# Redesigning a nanobody against a STAS domain

An arginine sits on a loop at an otherwise helical site on our target, a STAS domain-containing protein from an unclassified Chamaesiphon. The helices beside it mix hydrophobic side chains with positive charges.

Target sequence: MAAPLKIIKPAGRIDSVKANELCNQVSALLATGNNQVLLDMTDVCSIDSSGLSALIIALKMLRTAGGNLYLCSIAAPVRDLLNLTRMDRLFEQPQDSQFEHDRQDTKYSGLKSC

Starting nanobody, 126 residues: QVQLQESGGGLVQAGGSLRLSCAASGSDDVIIAMGWYRQAPGKEREFVAGINLLGGTKYADSVKGRFTISRDNAKNTVYLQMNSLKPEDTAVYYCAVSFDLDMLDIDESEGSYDYWGQGTQVTVSS

Backbone model:
Amino acid sequence: MAAPLKIIKPAGRIDSVKANELCNQVSALLATGNNQVLLDMTDVCSIDSSGLSALIIALKMLRTAGGNLYLCSIAAPVRDLLNLTRMDRLFEQPQDSQFEHDRQDTKYSGLKSC
Amino acid sequence: QVQLQESGGGLVQAGGSLRLSCAASGSDDVIIAMGWYRQAPGKEREFVAGINLLGGTKYADSVKGRFTISRDNAKNTVYLQMNSLKPEDTAVYYCAVSFDLDMLDIDESEGSYDYWGQGTQVTVSS
């Protein structure tokens, strides 16, 4: 049976305020029993150090709960920063057959479009 | 397998400085925490300093204010800047790394580190 996949779609620059919101959103999903989360980065144009920290913290929160955090649709500036720091290696790609999600036409990958 | 190569040890006068480096190779996985331990002759190995992927640090009380740990994530390298050295700092210094996300909260336990270097001698003379 496929696990439910919840989608968070941030926009703009992921700064300290957006980082805090992301961690709060993940905490809320965990509180309602959801531990499989996809971060749709389509509208994200940049990310600073607070944003990177939030991605790693969110990943730890979800993995501690037996789940995972996935990223998709990462623009080149953000992708290059993740590659430079090797943080891209922390994020797994979901396989379509493993997850039930709100949008069935979306493909999931760490560095692919949603 | 991960391989750790320490460098920068040697003989220095009390009050002097040394900088240790440790480069990790052999894995594409992300190193979550890197640390330094030391062992003086006849003593147990003790924690010196640790640093996590996000730049958070932890220091043993005996070195706070004198030693600074840093890391270069792109190079998988950790550094230990040792200032105001004392004869009591004489030891073999070991680099250690962990791939466990739980080590974002740095744990001083040796069992929390997955791989260890061969060690580099630091000798501080009077």

Every structure and effect on binding here comes from computation rather than experiment. Each substitution is made on the current lead, the best design so far, and is carried forward only if it improves on it.

## L54S

Does L54S improve affinity? No, predicted affinity drops sharply. Leu54, in the binder's CDR2 loop, rests against the target's Ser53, Ile56 and Ile57, whereas the serine variant cannot be placed reliably. A small polar side chain probably cannot cover that hydrophobic patch.

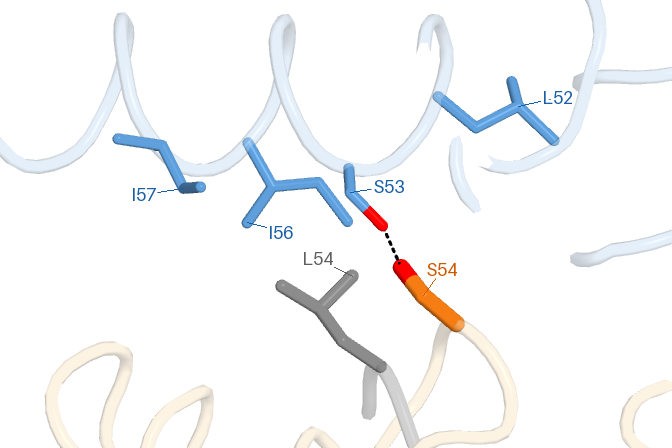
L54S beside target Leu52, Ser53, Ile56 and Ile57, with the old side chain gray, the new one orange and target residues blue. The close-ups each come from a single predicted structure, whose polar contacts are dashed; the description keeps to bonds found in a majority of the models.

## D28F

What should D28F do to binding? Essentially no effect is expected. In CDR1, Phe28 keeps aspartate's backbone hydrogen bond to target Arg89 and adds packing against Arg86. Meanwhile, binder Val30 loses contact with Arg89, perhaps offsetting the gain.

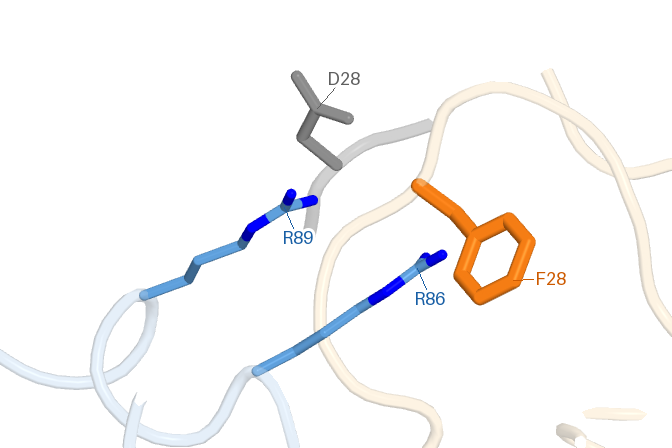
D28F with target Arg86 and Arg89.

## D102N

Does D102N sacrifice binding strength? No, modelled strength is preserved. Both side chains at this CDR3 position only graze target Lys60 and Thr64, so the charge seems to contribute little.

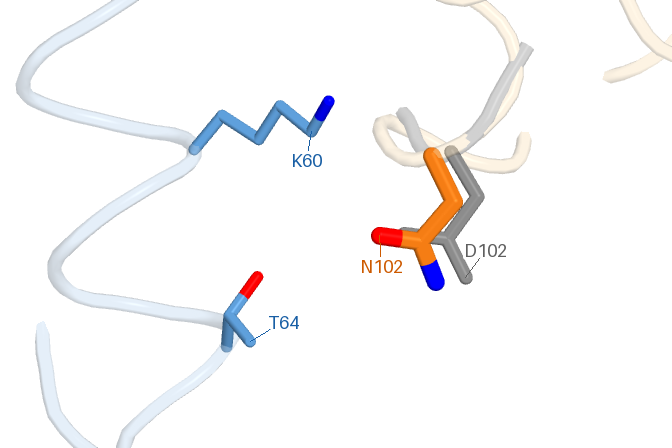
D102N with target Lys60 and Thr64.

## V30E

Might the V30E variant bind more poorly? Yes, far poorer binding is expected. Val30 in CDR1 nestles against target Arg89 and Leu90, but glutamate yields no dependable binding arrangement. Despite the nearby arginines, a longer, charged side chain probably fits badly beside the leucine.

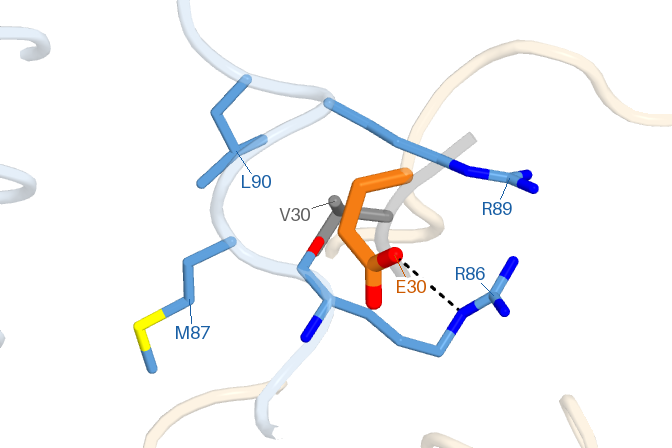
V30E with target Arg86, Met87, Arg89 and Leu90.

## D102G

If we introduce D102G, should the binder improve? No, expect no meaningful change. Glycine still brushes target Lys60 and loses only a faint contact with Thr64, suggesting this side chain is dispensable.

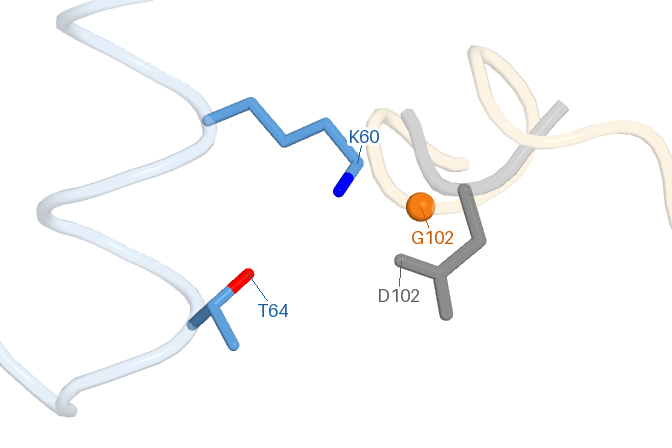
D102G with target Lys60 and Thr64.

## D105E

Does D105E raise affinity? No, predicted affinity is steady. Asp105 in CDR3 forms a salt bridge with target Lys60, while the longer glutamate hardly touches it. That bridge appears not to be essential.

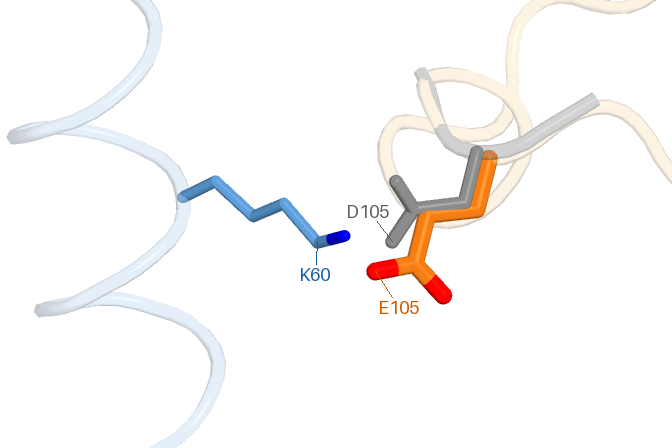
D105E with target Lys60.

## S27G

What is the expected effect of S27G? Binding should stay about the same. Ser27 in CDR1 has no stable contact with the target, and glycine merely skims target Arg86.

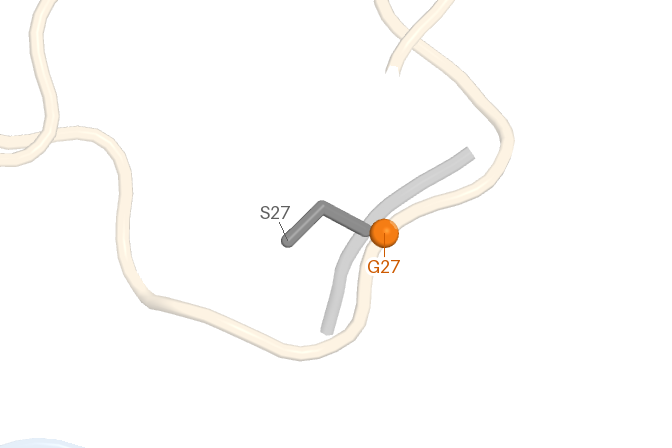
Close-up of S27G in the binder.

## D28Y

Does D28Y cost binding strength? No, computed strength holds. Tyrosine retains the backbone hydrogen bond to target Arg89, and both packs against and hydrogen bonds to Arg86. As with phenylalanine, extra contacts bring no clear benefit, and the starting design remains the current lead.

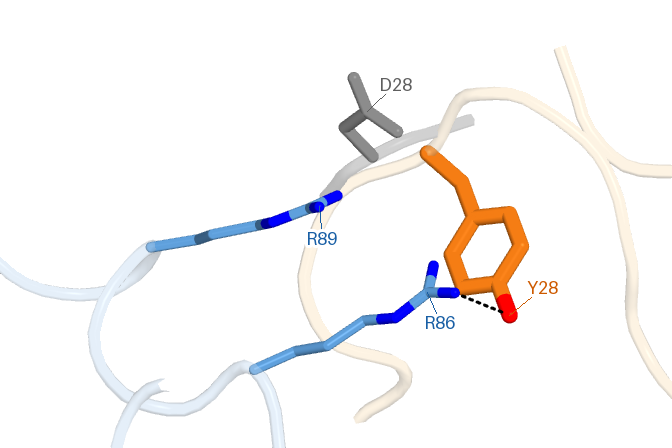
D28Y with target Arg86 and Arg89.

## L53I

Might L53I weaken binding? No, this design is predicted to bind better, and it becomes the current lead. Leucine and isoleucine at this CDR2 position both lean on target Met87, so the contacts alone do not explain the gain. Isoleucine branches closer to the backbone, which may improve the fit or steady the loop.

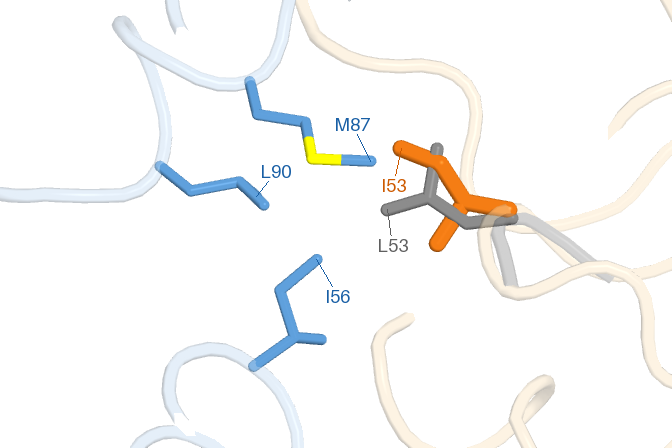
L53I with target Ile56, Met87 and Leu90.

## N52G

Should we expect N52G to improve the binder? No, expect a decline. Neither residue makes lasting contact with the target, leaving the cause uncertain. Glycine may loosen the CDR2 loop that presents the binder's Ile53 and Leu54.

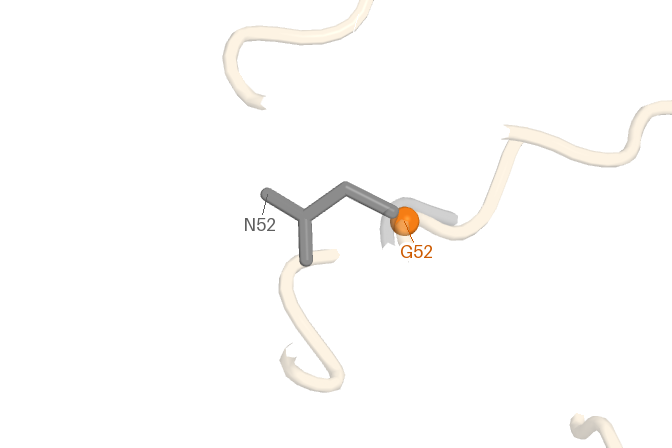
Close-up of N52G in the binder.

## L104E

Does L104E improve affinity? No, predicted affinity drops. Leu104 in CDR3 lies against target Ile56 and Lys60. Glutamate keeps the Ile56 contact and hydrogen bonds to target Ser53, but gives up the packing against Lys60.

The wider interface shifts too. Binder Leu54 now reaches target Leu52, and binder Asn73 hydrogen bonds to the backbone of target Thr85. However, binder Asn76 leaves target Arg86, and binder Asp105 loses its salt bridge to Lys60. The new contacts apparently fail to repay these losses.

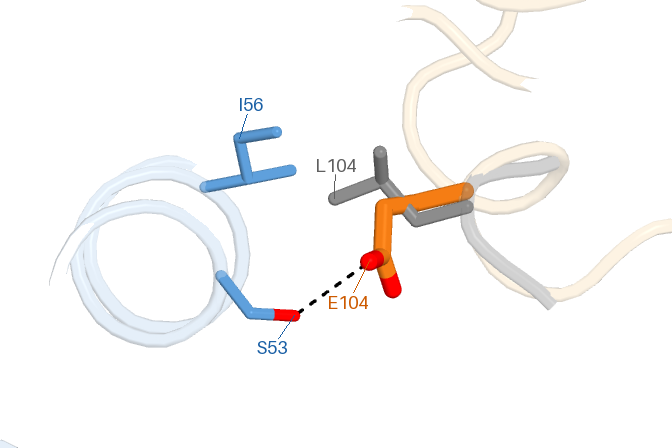
L104E with target Ser53 and Ile56, the old binder overlaid on the new pose.

## D107P

What should D107P do to binding? It is expected to diminish it. This CDR3 position has no consistent target contact before or after, so the effect is presumably indirect. Proline restricts the backbone and could distort the loop.

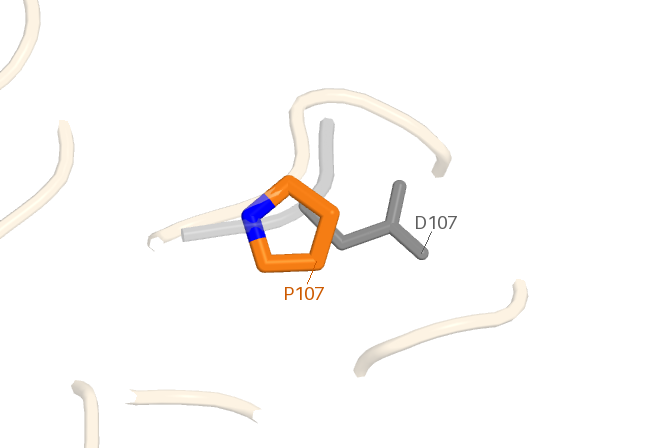
Close-up of D107P in the binder.

## D105E alongside Ile53

Does D105E sacrifice strength now that the binder carries Ile53? No, predicted strength is preserved. The salt bridge to target Lys60 disappears and glutamate finds no stable partner, further evidence that this charge pair is optional.

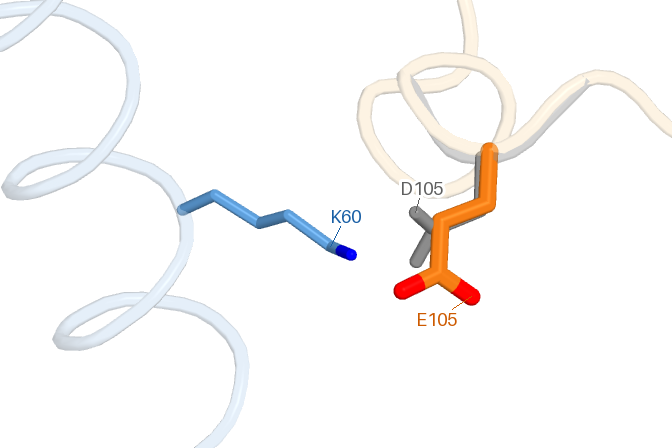
D105E beside target Lys60.

## V30S

Might the V30S variant bind more poorly? No, better binding is predicted, and Ser30 joins Ile53 in the current lead. Where valine packs against target Arg89 and Leu90, serine keeps the Leu90 contact and hydrogen bonds to the backbone of target Arg86. Binder Ile32 also settles against Leu90. Unlike glutamate, serine seems small enough to supply a polar group without disrupting the surrounding packing.

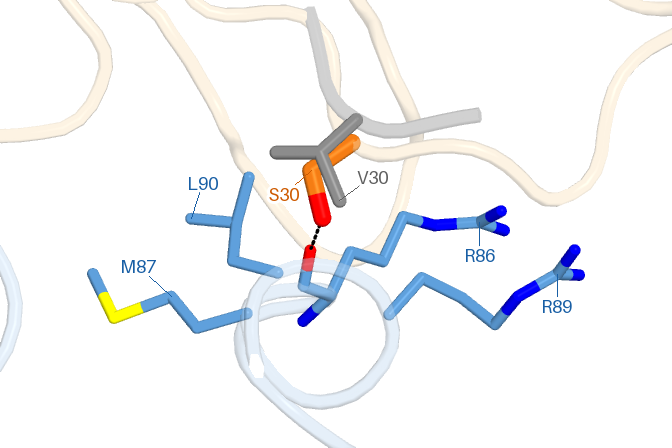
V30S with target Arg86, Met87, Arg89 and Leu90.

## S112A

If we introduce S112A, should the binder improve? No, expect little change. Neither serine nor alanine engages the target steadily from this part of CDR3, so the hydroxyl seems unimportant.

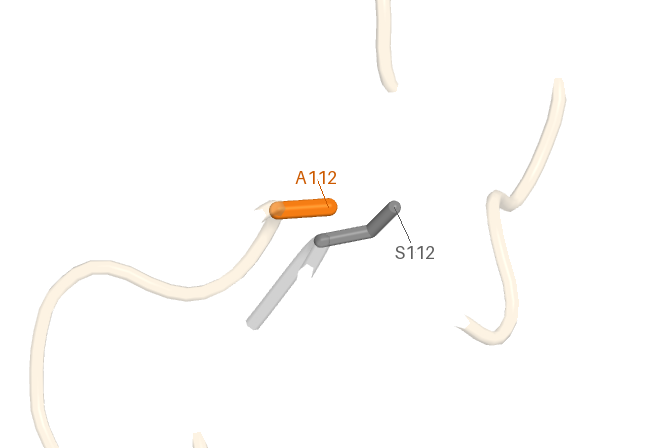
Close-up of S112A in the binder.

## L104R

Does L104R raise affinity? No, predicted affinity falls steeply. With arginine replacing the leucine that covers target Ile56 and Lys60, no convincing complex emerges. Repulsion from Lys60 may contribute, but since glutamate also hurts, the position probably favors a hydrophobic side chain over either charge.

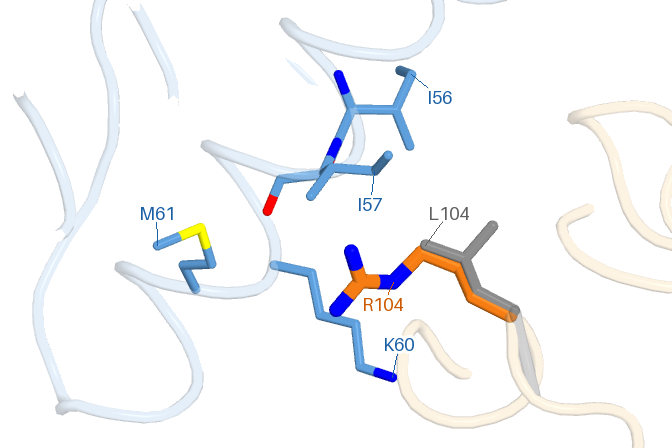
L104R overlaid on the earlier design's pose, with target Ile56, Ile57, Lys60 and Met61.

## D28E

What is the expected effect of D28E? Binding should be essentially unchanged. In the current lead, Asp28 forms a salt bridge with target Arg89, and glutamate maintains it. The extra length appears easy to accommodate.

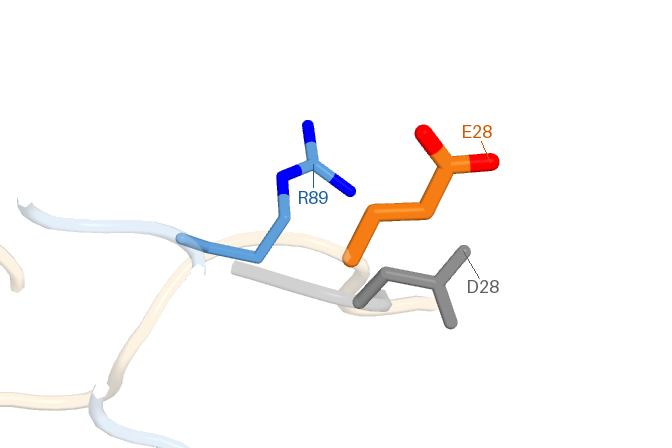
D28E with target Arg89.

## S30Y

Does S30Y sacrifice binding strength? Yes, the predicted loss is large. Binder Ser30 hydrogen bonds to the backbone of target Arg86 and touches Leu90, while the tyrosine variant has no trustworthy placement. Tyrosine also carries a hydroxyl, but its ring is probably too bulky for this spot.

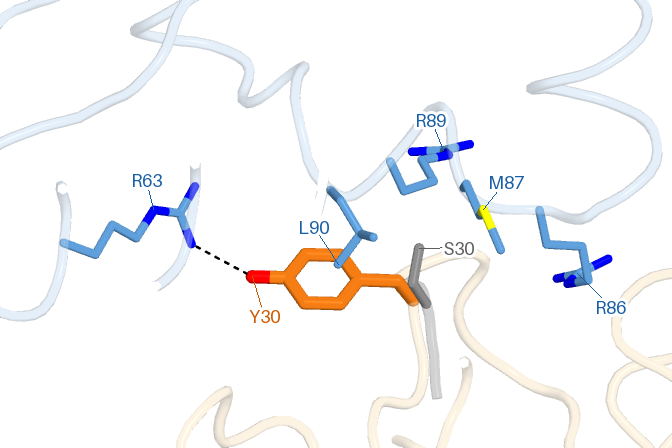
S30Y with target Arg63, Arg86, Met87, Arg89 and Leu90.

## The final design: V30S and L53I

The best design overall carries V30S and L53I. It is predicted to bind far better than the starting nanobody, although confidence in its modelled interface is only moderate.

Final sequence: QVQLQESGGGLVQAGGSLRLSCAASGSDDSIIAMGWYRQAPGKEREFVAGINILGGTKYADSVKGRFTISRDNAKNTVYLQMNSLKPEDTAVYYCAVSFDLDMLDIDESEGSYDYWGQGTQVTVSS

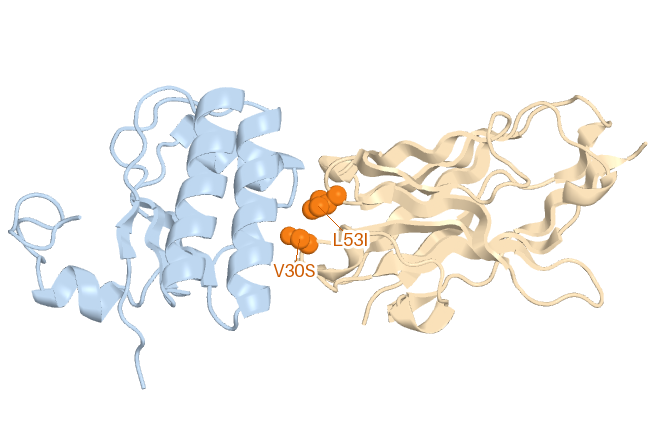
The final complex, with the target pale blue, the binder pale orange and the substituted Ser30 and Ile53 side chains as orange spheres.

## What this target wants from a binder

The predictions favor hydrophobic cover over the target's helices. Binder Leu54 meets target Ser53 and Ile56, binder Leu104 meets Ile56 and Lys60, and binder Leu101, never varied, meets Leu59 and Lys60. Against target Met87, isoleucine is preferred to leucine at binder position 53.

Near the target's Arg86 loop, they favor a small, neutral residue at binder position 30. Serine is the best of those tried, bonding to the target backbone while it and binder Ile32 pack against Leu90. The binder's framework residues Asn73, Ala74 and Asn76 also contact the stretch from Leu84 to Arg86, though their importance is untested.

Salt bridges look more negotiable. Binder Asp28 and Asp29 pair with target Arg89, and binder Asp105 with Lys60. Yet position 28 accepts aromatic rings in the starting design, and Glu105 drops its bridge at no clear predicted cost.

The predictions argue against serine at binder position 54, either charge at 104, and long or bulky side chains at 30. They also disfavor glycine at 52 and proline at 107, where loop shape may matter even without steady contact with the target.